Interviewer: We have a nanobody and its target, a YlxR domain-containing protein from Nocardioidaceae.

The target sequence: MVVRTCVGCRQRAEATSLVRVVAEQGTQQWVAVPDPRRSLPGRGAHLHPEARCLDLAVRRKALGRALRVEGPLDLGRLTAWIAGQAGSTGSSTSQNSTNQHR

The starting nanobody: QVQLVESGGGLAQAGGSLRLSCAASGRTFSILAVAWFRQPPGKEREFVAAGDSSGGSTYYADSVKGRFTISRDNAKNTVYLQMNSLKPEDTAVYYCAAVVLSPGGGVRLLEYWGQGTQVTVSS

Structure prediction before any mutation:
Amino acid sequence: MVVRTCVGCRQRAEATSLVRVVAEQGTQQWVAVPDPRRSLPGRGAHLHPEARCLDLAVRRKALGRALRVEGPLDLGRLTAWIAGQAGSTGSSTSQNSTNQHR
Amino acid sequence: QVQLVESGGGLAQAGGSLRLSCAASGRTFSILAVAWFRQPPGKEREFVAAGDSSGGSTYYADSVKGRFTISRDNAKNTVYLQMNSLKPEDTAVYYCAAVVLSPGGGVRLLEYWGQGTQVTVSS
Repeated sequence: MVVRTCVGCRQRAEATSLVRVVAEQGTQQWVAVPDPRRSLPGRGAHLHPEARCLDLAVRRKALGRALRVEGPLDLGRLTAWIAGQAGSTGSSTSQNSTNQHR
Repeated sequence: QVQLVESGGGLAQAGGSLRLSCAASGRTFSILAVAWFRQPPGKEREFVAAGDSSGGSTYYADSVKGRFTISRDNAKNTVYLQMNSLKPEDTAVYYCAAVVLSPGGGVRLLEYWGQGTQVTVSS
């Protein structure tokens, strides 16, 4: 079994419960790319595919640091992918979101 | 604040098509991604599709791949879900939700939801 540390919450977890994230060069800035099959080249960081851990990783600038990216990191692709993972179950957070307007 | 309003739901026949719209209004925040979810009668909400704000990446649930297409019109701040080859199993209330980058520097994942639009597909 392989254990990795989530860059968001800083807890150790089995690698299968985390998504690997790599940086790819975009046209204007680096892009955080989800690598759920662990097949993409380069330095990777690991993250629980959940709202809390994504938020922590971004606020702490931990994702860019782990990926060795200086400057802006485009989060659109990663966050679109995580939205599909986080909302696919009947978790209490998902149920609350379904019934509320903010 | 971001407000999301879905429209375009209604009654369709199996094999037919509908296009849903998700219009964003209110104060402008950085929307990173928009996702569509649906809640079938008596079931829990399930993911349908998501796309990033740049249009470079789209993701679909297996049950809708090849039939549904997410797209956007940034000039209108609107995201669409084109639903083709509809099946009775697609009957649900459809919701759009946003992922935003807050002014404080954090990411708010799926905290901004629309009211939902009913889609009913009869055989």

How do they fit together?

Designer: Every structure and effect on binding here is a model's prediction, untested at the bench. Numbering runs sequentially along each chain, without an antibody scheme.

The nanobody lies along the target's helix from L75 to G87. Its A33, A50 and Y59 gather around target A80, with Y59 also reaching W81. Binder D52 meets G76 and R77, S57 hydrogen-bonds to R77, and framework F47 and F37 cover G84 and G87. In CDR3, V99 touches target T79, L109 and L110 meet A83, and V107 reaches a second helix, where R108 sits near the similarly charged R59.

Interviewer: What happens with G56→D in CDR2?

Designer: It comes out far behind in the prediction. Binder G56 makes no lasting contact, yet with aspartate the model cannot place the nanobody reliably. Contacts don't explain this, though the loop may need glycine's backbone freedom.

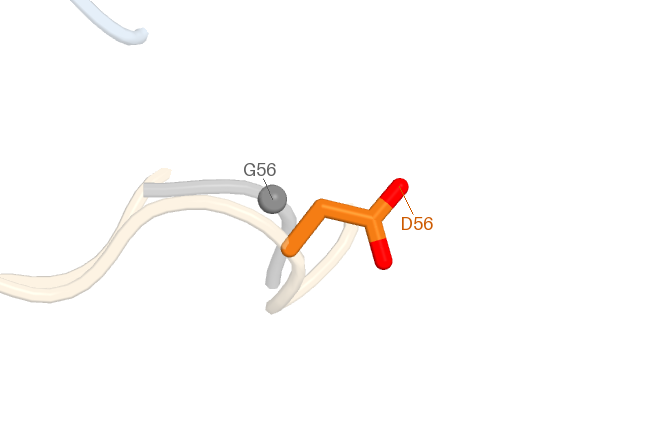
G56→D, with no target residue near enough to draw; close-ups show old side chains in gray, new ones in orange and target residues in blue. Here and below, any dashes link polar atoms that lie close in one sampled model; the discussion ignores those that don't recur across predictions.

Interviewer: And D52→N, in the same loop?

Designer: The calculation strongly disfavors it. D52 rests against target G76 and R77, and the asparagine candidate has no dependable pose. The shape is nearly unchanged, so the negative charge beside R77 may matter, although no salt bridge is modelled.

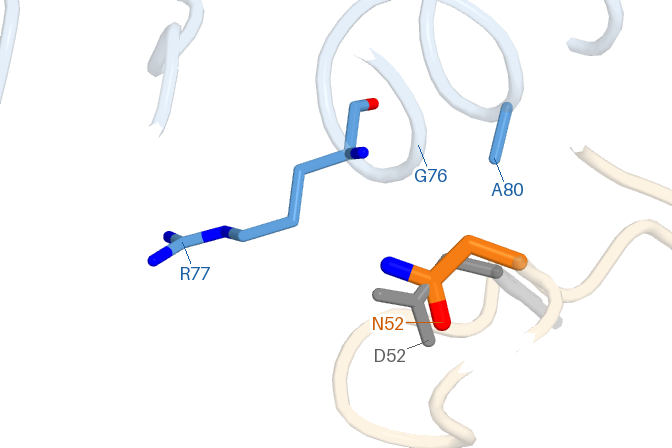
D52→N with target G76, R77 and A80.

Interviewer: How does A33→H in CDR1 fare?

Designer: It is predicted to be very damaging. Alanine's methyl group sits against target A80, and with histidine no convincing complex emerges. A ring probably needs more room than this close approach allows.

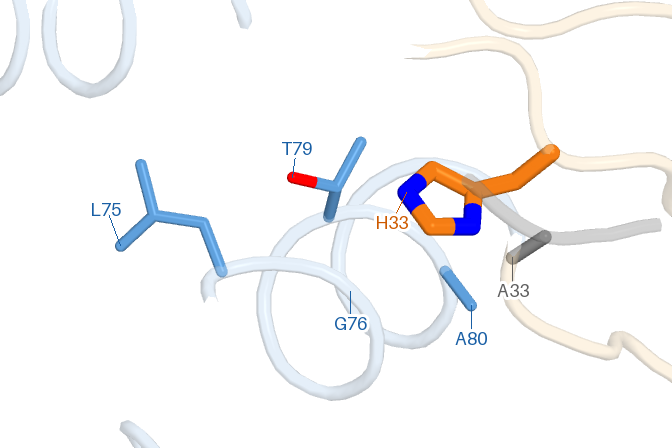
A33→H with target L75, G76, T79 and A80.

Interviewer: What about D52→P?

Designer: That falls far behind in the prediction. Proline keeps the contact with target G76 but loses R77, and the nanobody shifts. Its V107 leaves L54 and V58, and its L109 leaves A51. Like asparagine, proline removes the charge, and it also constrains the backbone.

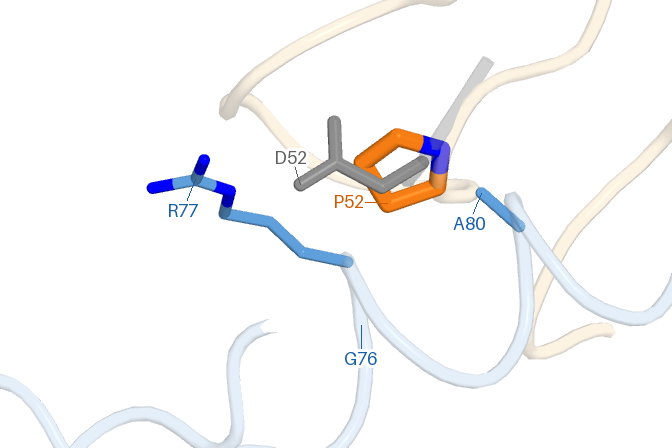
D52→P with target G76, R77 and A80.

Interviewer: What does Y59→K do at the end of CDR2?

Designer: It is heavily disfavored by the calculation. The tyrosine lies against target A80 and W81, whereas lysine leaves the placement uncertain. A flexible, charged chain is probably a poor substitute for a flat ring on that nonpolar patch.

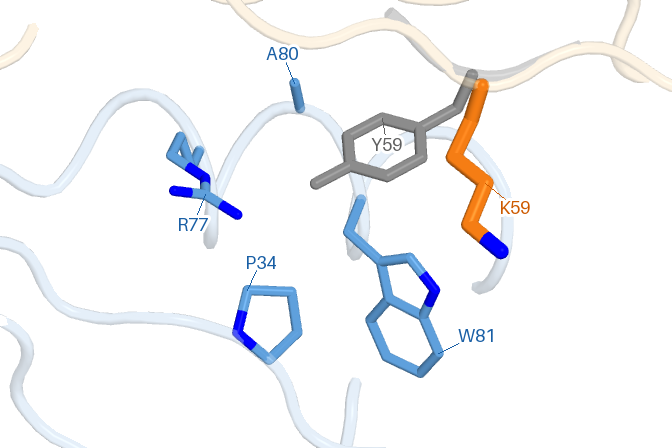
Y59→K laid onto the earlier pose, with target P34, R77, A80 and W81.

Interviewer: And A50→L, also in CDR2?

Designer: The prediction puts it far behind. Binder A50 meets target A80, alanine against alanine, and leucine yields no trustworthy arrangement. Both are hydrophobic, which points to size as the difficulty.

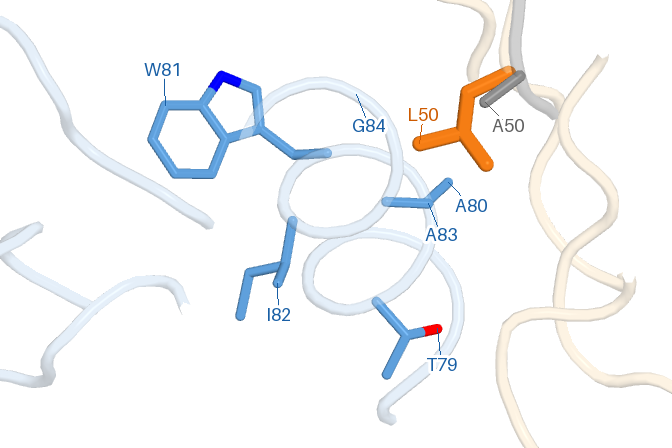
A50→L laid onto the earlier pose, with target T79 through G84.

Interviewer: How about Y59→D?

Designer: It too is predicted to be very damaging. The ring against target A80 and W81 is gone, and no reliable pose remains. Since both charges fare badly here, the likely common cause is losing tyrosine's broad surface.

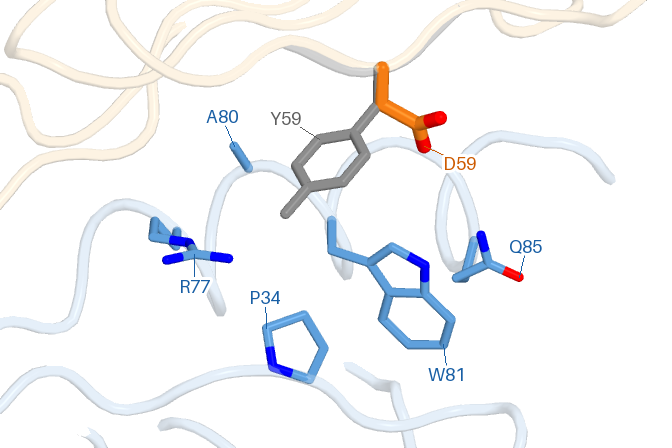
Y59→D laid onto the earlier pose, with target P34, R77, A80, W81 and Q85.

Interviewer: What comes of A35→M, at the end of CDR1?

Designer: The calculation disfavors it by a wide margin. Binder A35 only grazes target A83, and with methionine the model cannot settle on a complex. A light contact need not mean there is space for a long side chain.

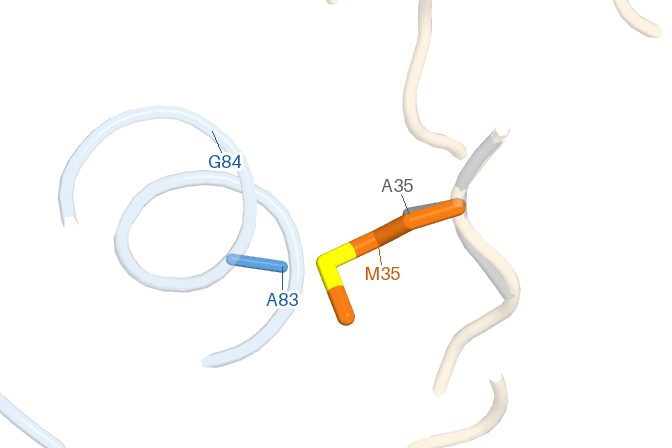
A35→M laid onto the earlier pose, with target A83 and G84.

Interviewer: In CDR3, what about G105→Y?

Designer: It comes out far behind in the prediction. Glycine brushes target V58 and R59, while tyrosine only brushes D55. Binder V107 gains contact with D55 but loses V58. The ring adds little interface and may distort the loop, though these modest changes hardly explain so large a drop.

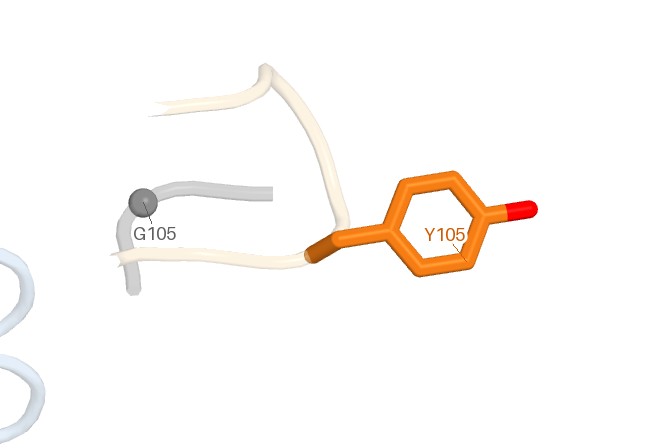
G105→Y, with the old binder laid onto the new pose and no target residue near enough to draw.

Interviewer: And V107→W, further along?

Designer: That replacement is predicted to do severe damage. Valine nestles against target L54 and V58, and its backbone hydrogen-bonds to D55. Tryptophan gives no credible pose, perhaps because its bulk keeps the loop from approaching that helix.

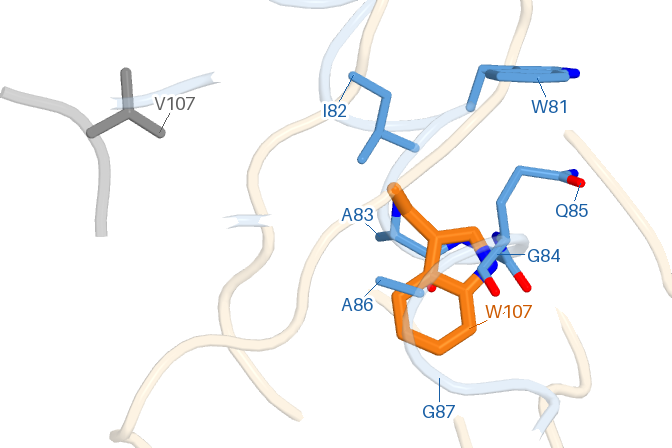
V107→W laid onto the earlier pose, with target W81 through G87.

Interviewer: Where does A50→Y land?

Designer: Far behind in the prediction. The snug contact with target A80 gives way to an uncertain placement, as with leucine. Aliphatic or aromatic, a larger residue seems not to fit.

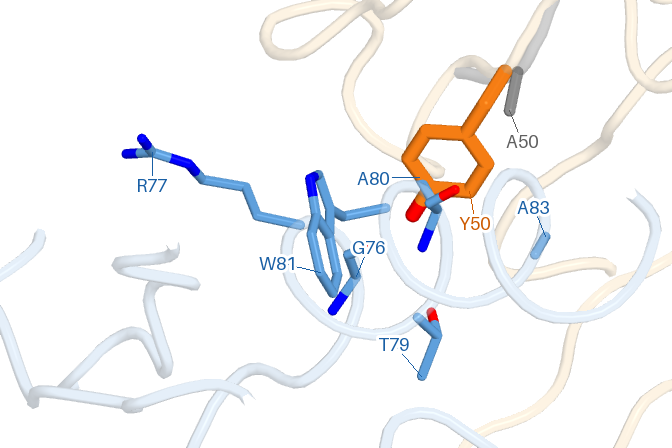
A50→Y laid onto the earlier pose, with target G76, R77, T79, A80, W81 and A83.

Interviewer: And A33→K?

Designer: It is strongly disfavored by the calculation. Where alanine meets target A80, lysine leaves no dependable complex. Together with histidine, this suggests the spot has little room for a larger, polar side chain.

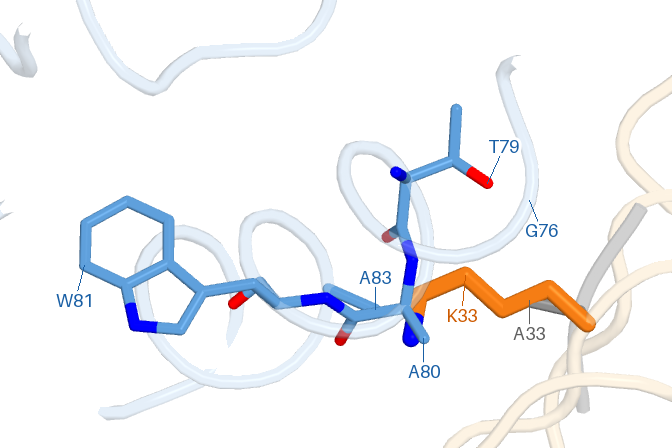
A33→K laid onto the earlier pose, with target G76, T79, A80, W81 and A83.

Interviewer: What does S54→K in CDR2 do?

Designer: It comes out ahead in the prediction. Serine has no lasting contact, but lysine reaches two target loop residues, hydrogen-bonding to Q29 and lying against D74 in a salt bridge. Its length and positive charge seem well suited to this polar edge. The starting design with K54 becomes the best design so far.

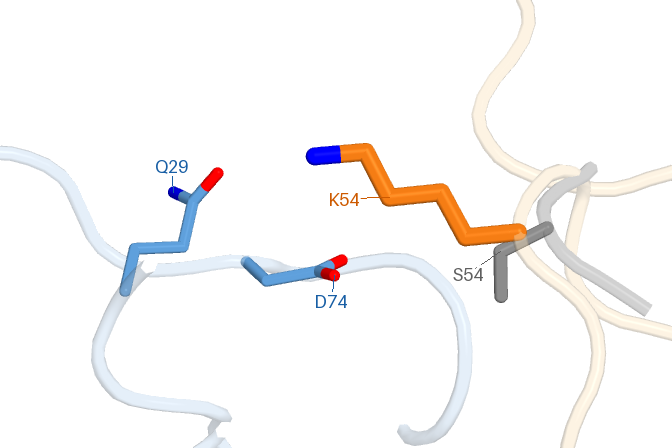
S54→K with target Q29 and D74.

Interviewer: On that background, how is L101→F in CDR3?

Designer: It is predicted to be very damaging, so L101 stays. Leucine has no consistent target contact, and phenylalanine merely skims V58. Binder V107 gains contact with D55, but L110 loses A83. The ring may disturb how CDR3 sits while offering little in return.

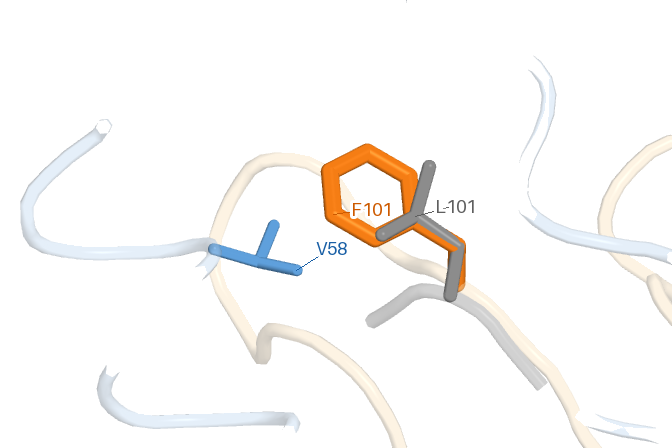
L101→F with target V58.

Interviewer: And V99→K, near the start of that loop?

Designer: The calculation favors it over the best design so far. Lysine touches target T79, as valine does, but the pose shifts. Binder L32 and A33 now meet T79, and R108 meets R59. Meanwhile D52 loses R77, and V107 loses L54 and its hydrogen bond to D55. The benefit may come from drawing CDR1 against the helix, since lysine gains no charged partner. K99 is carried forward with K54.

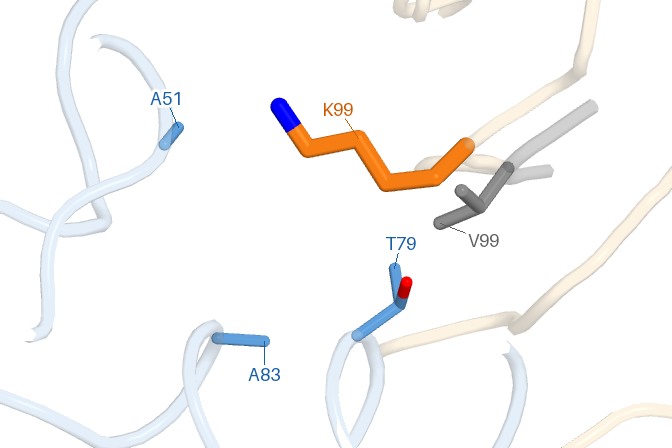
V99→K with target A51, T79 and A83.

Interviewer: What if that position changes again, with K99→S?

Designer: That is predicted to be advantageous, and S99 joins K54 in the best design so far. Serine only grazes target T79, but the pose moves again. Binder D52 regains R77, and V107 recovers L54 and the bond to D55, while L32 and A33 stay on T79. F47 loses a contact with target A83, and R108 leaves R59, separating two positive charges. Serine seems to help through what it lets other residues do.

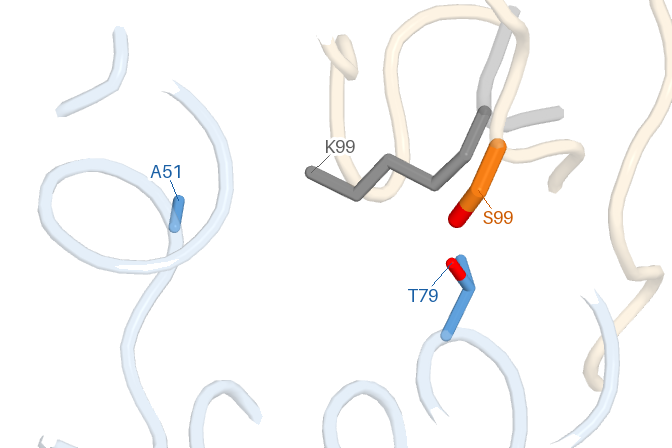
K99→S with target A51 and T79.

Interviewer: And S99→N?

Designer: It comes out far behind in the prediction, so serine stays. Asparagine presses against target T79 and hydrogen-bonds to both its side chain and backbone. The nanobody shifts, gaining contacts from F47 to target A83, K54 to D74, and L109 to L54. However, L32 and A33 lose T79, and L109 loses A83. Those losses plausibly outweigh the new bonds. Size alone cannot explain it, since the longer lysine is favored over valine.

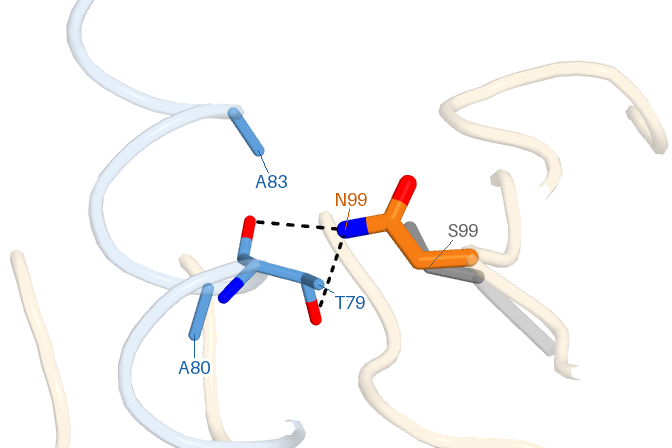
S99→N with target T79, A80 and A83.

Interviewer: Which candidate is best overall?

Designer: The one with S54→K/V99→S. It is far ahead of the start in the prediction, and its interface is modelled with confidence.

Its sequence: QVQLVESGGGLAQAGGSLRLSCAASGRTFSILAVAWFRQPPGKEREFVAAGDSKGGSTYYADSVKGRFTISRDNAKNTVYLQMNSLKPEDTAVYYCAASVLSPGGGVRLLEYWGQGTQVTVSS

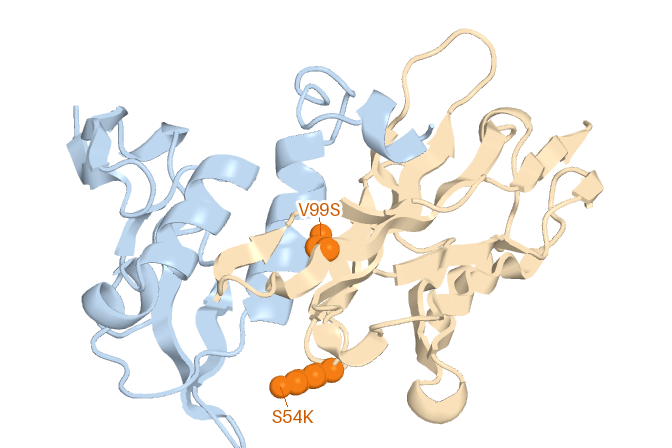
The final complex, with the target pale blue, the binder pale orange and the changed side chains, K54 and S99, as orange spheres.

Interviewer: So what does this target want from a binder?

Designer: The predictions favor a close fit along the helix around target A80. That means alanines at binder positions 33, 35 and 50, tyrosine at 59 against W81, and aspartate at 52 beside R77. At the edge, they favor lysine at 54, reaching target Q29 and D74.

In CDR3 they favor compact valine at 107 against target L54 and V58, and serine at 99, which leaves L32 and A33 on T79. Binder F37, F47, L109 and L110 supply further hydrophobic contact, though no candidate varies them.

The calculations argue against added bulk at binder positions 33, 35, 50, 101 and 107, a charge at 59, or losing the aspartate at 52. They also favor keeping the glycines at 56 and 105, and they disfavor new hydrogen bonds at 99 that come at the cost of the surrounding fit.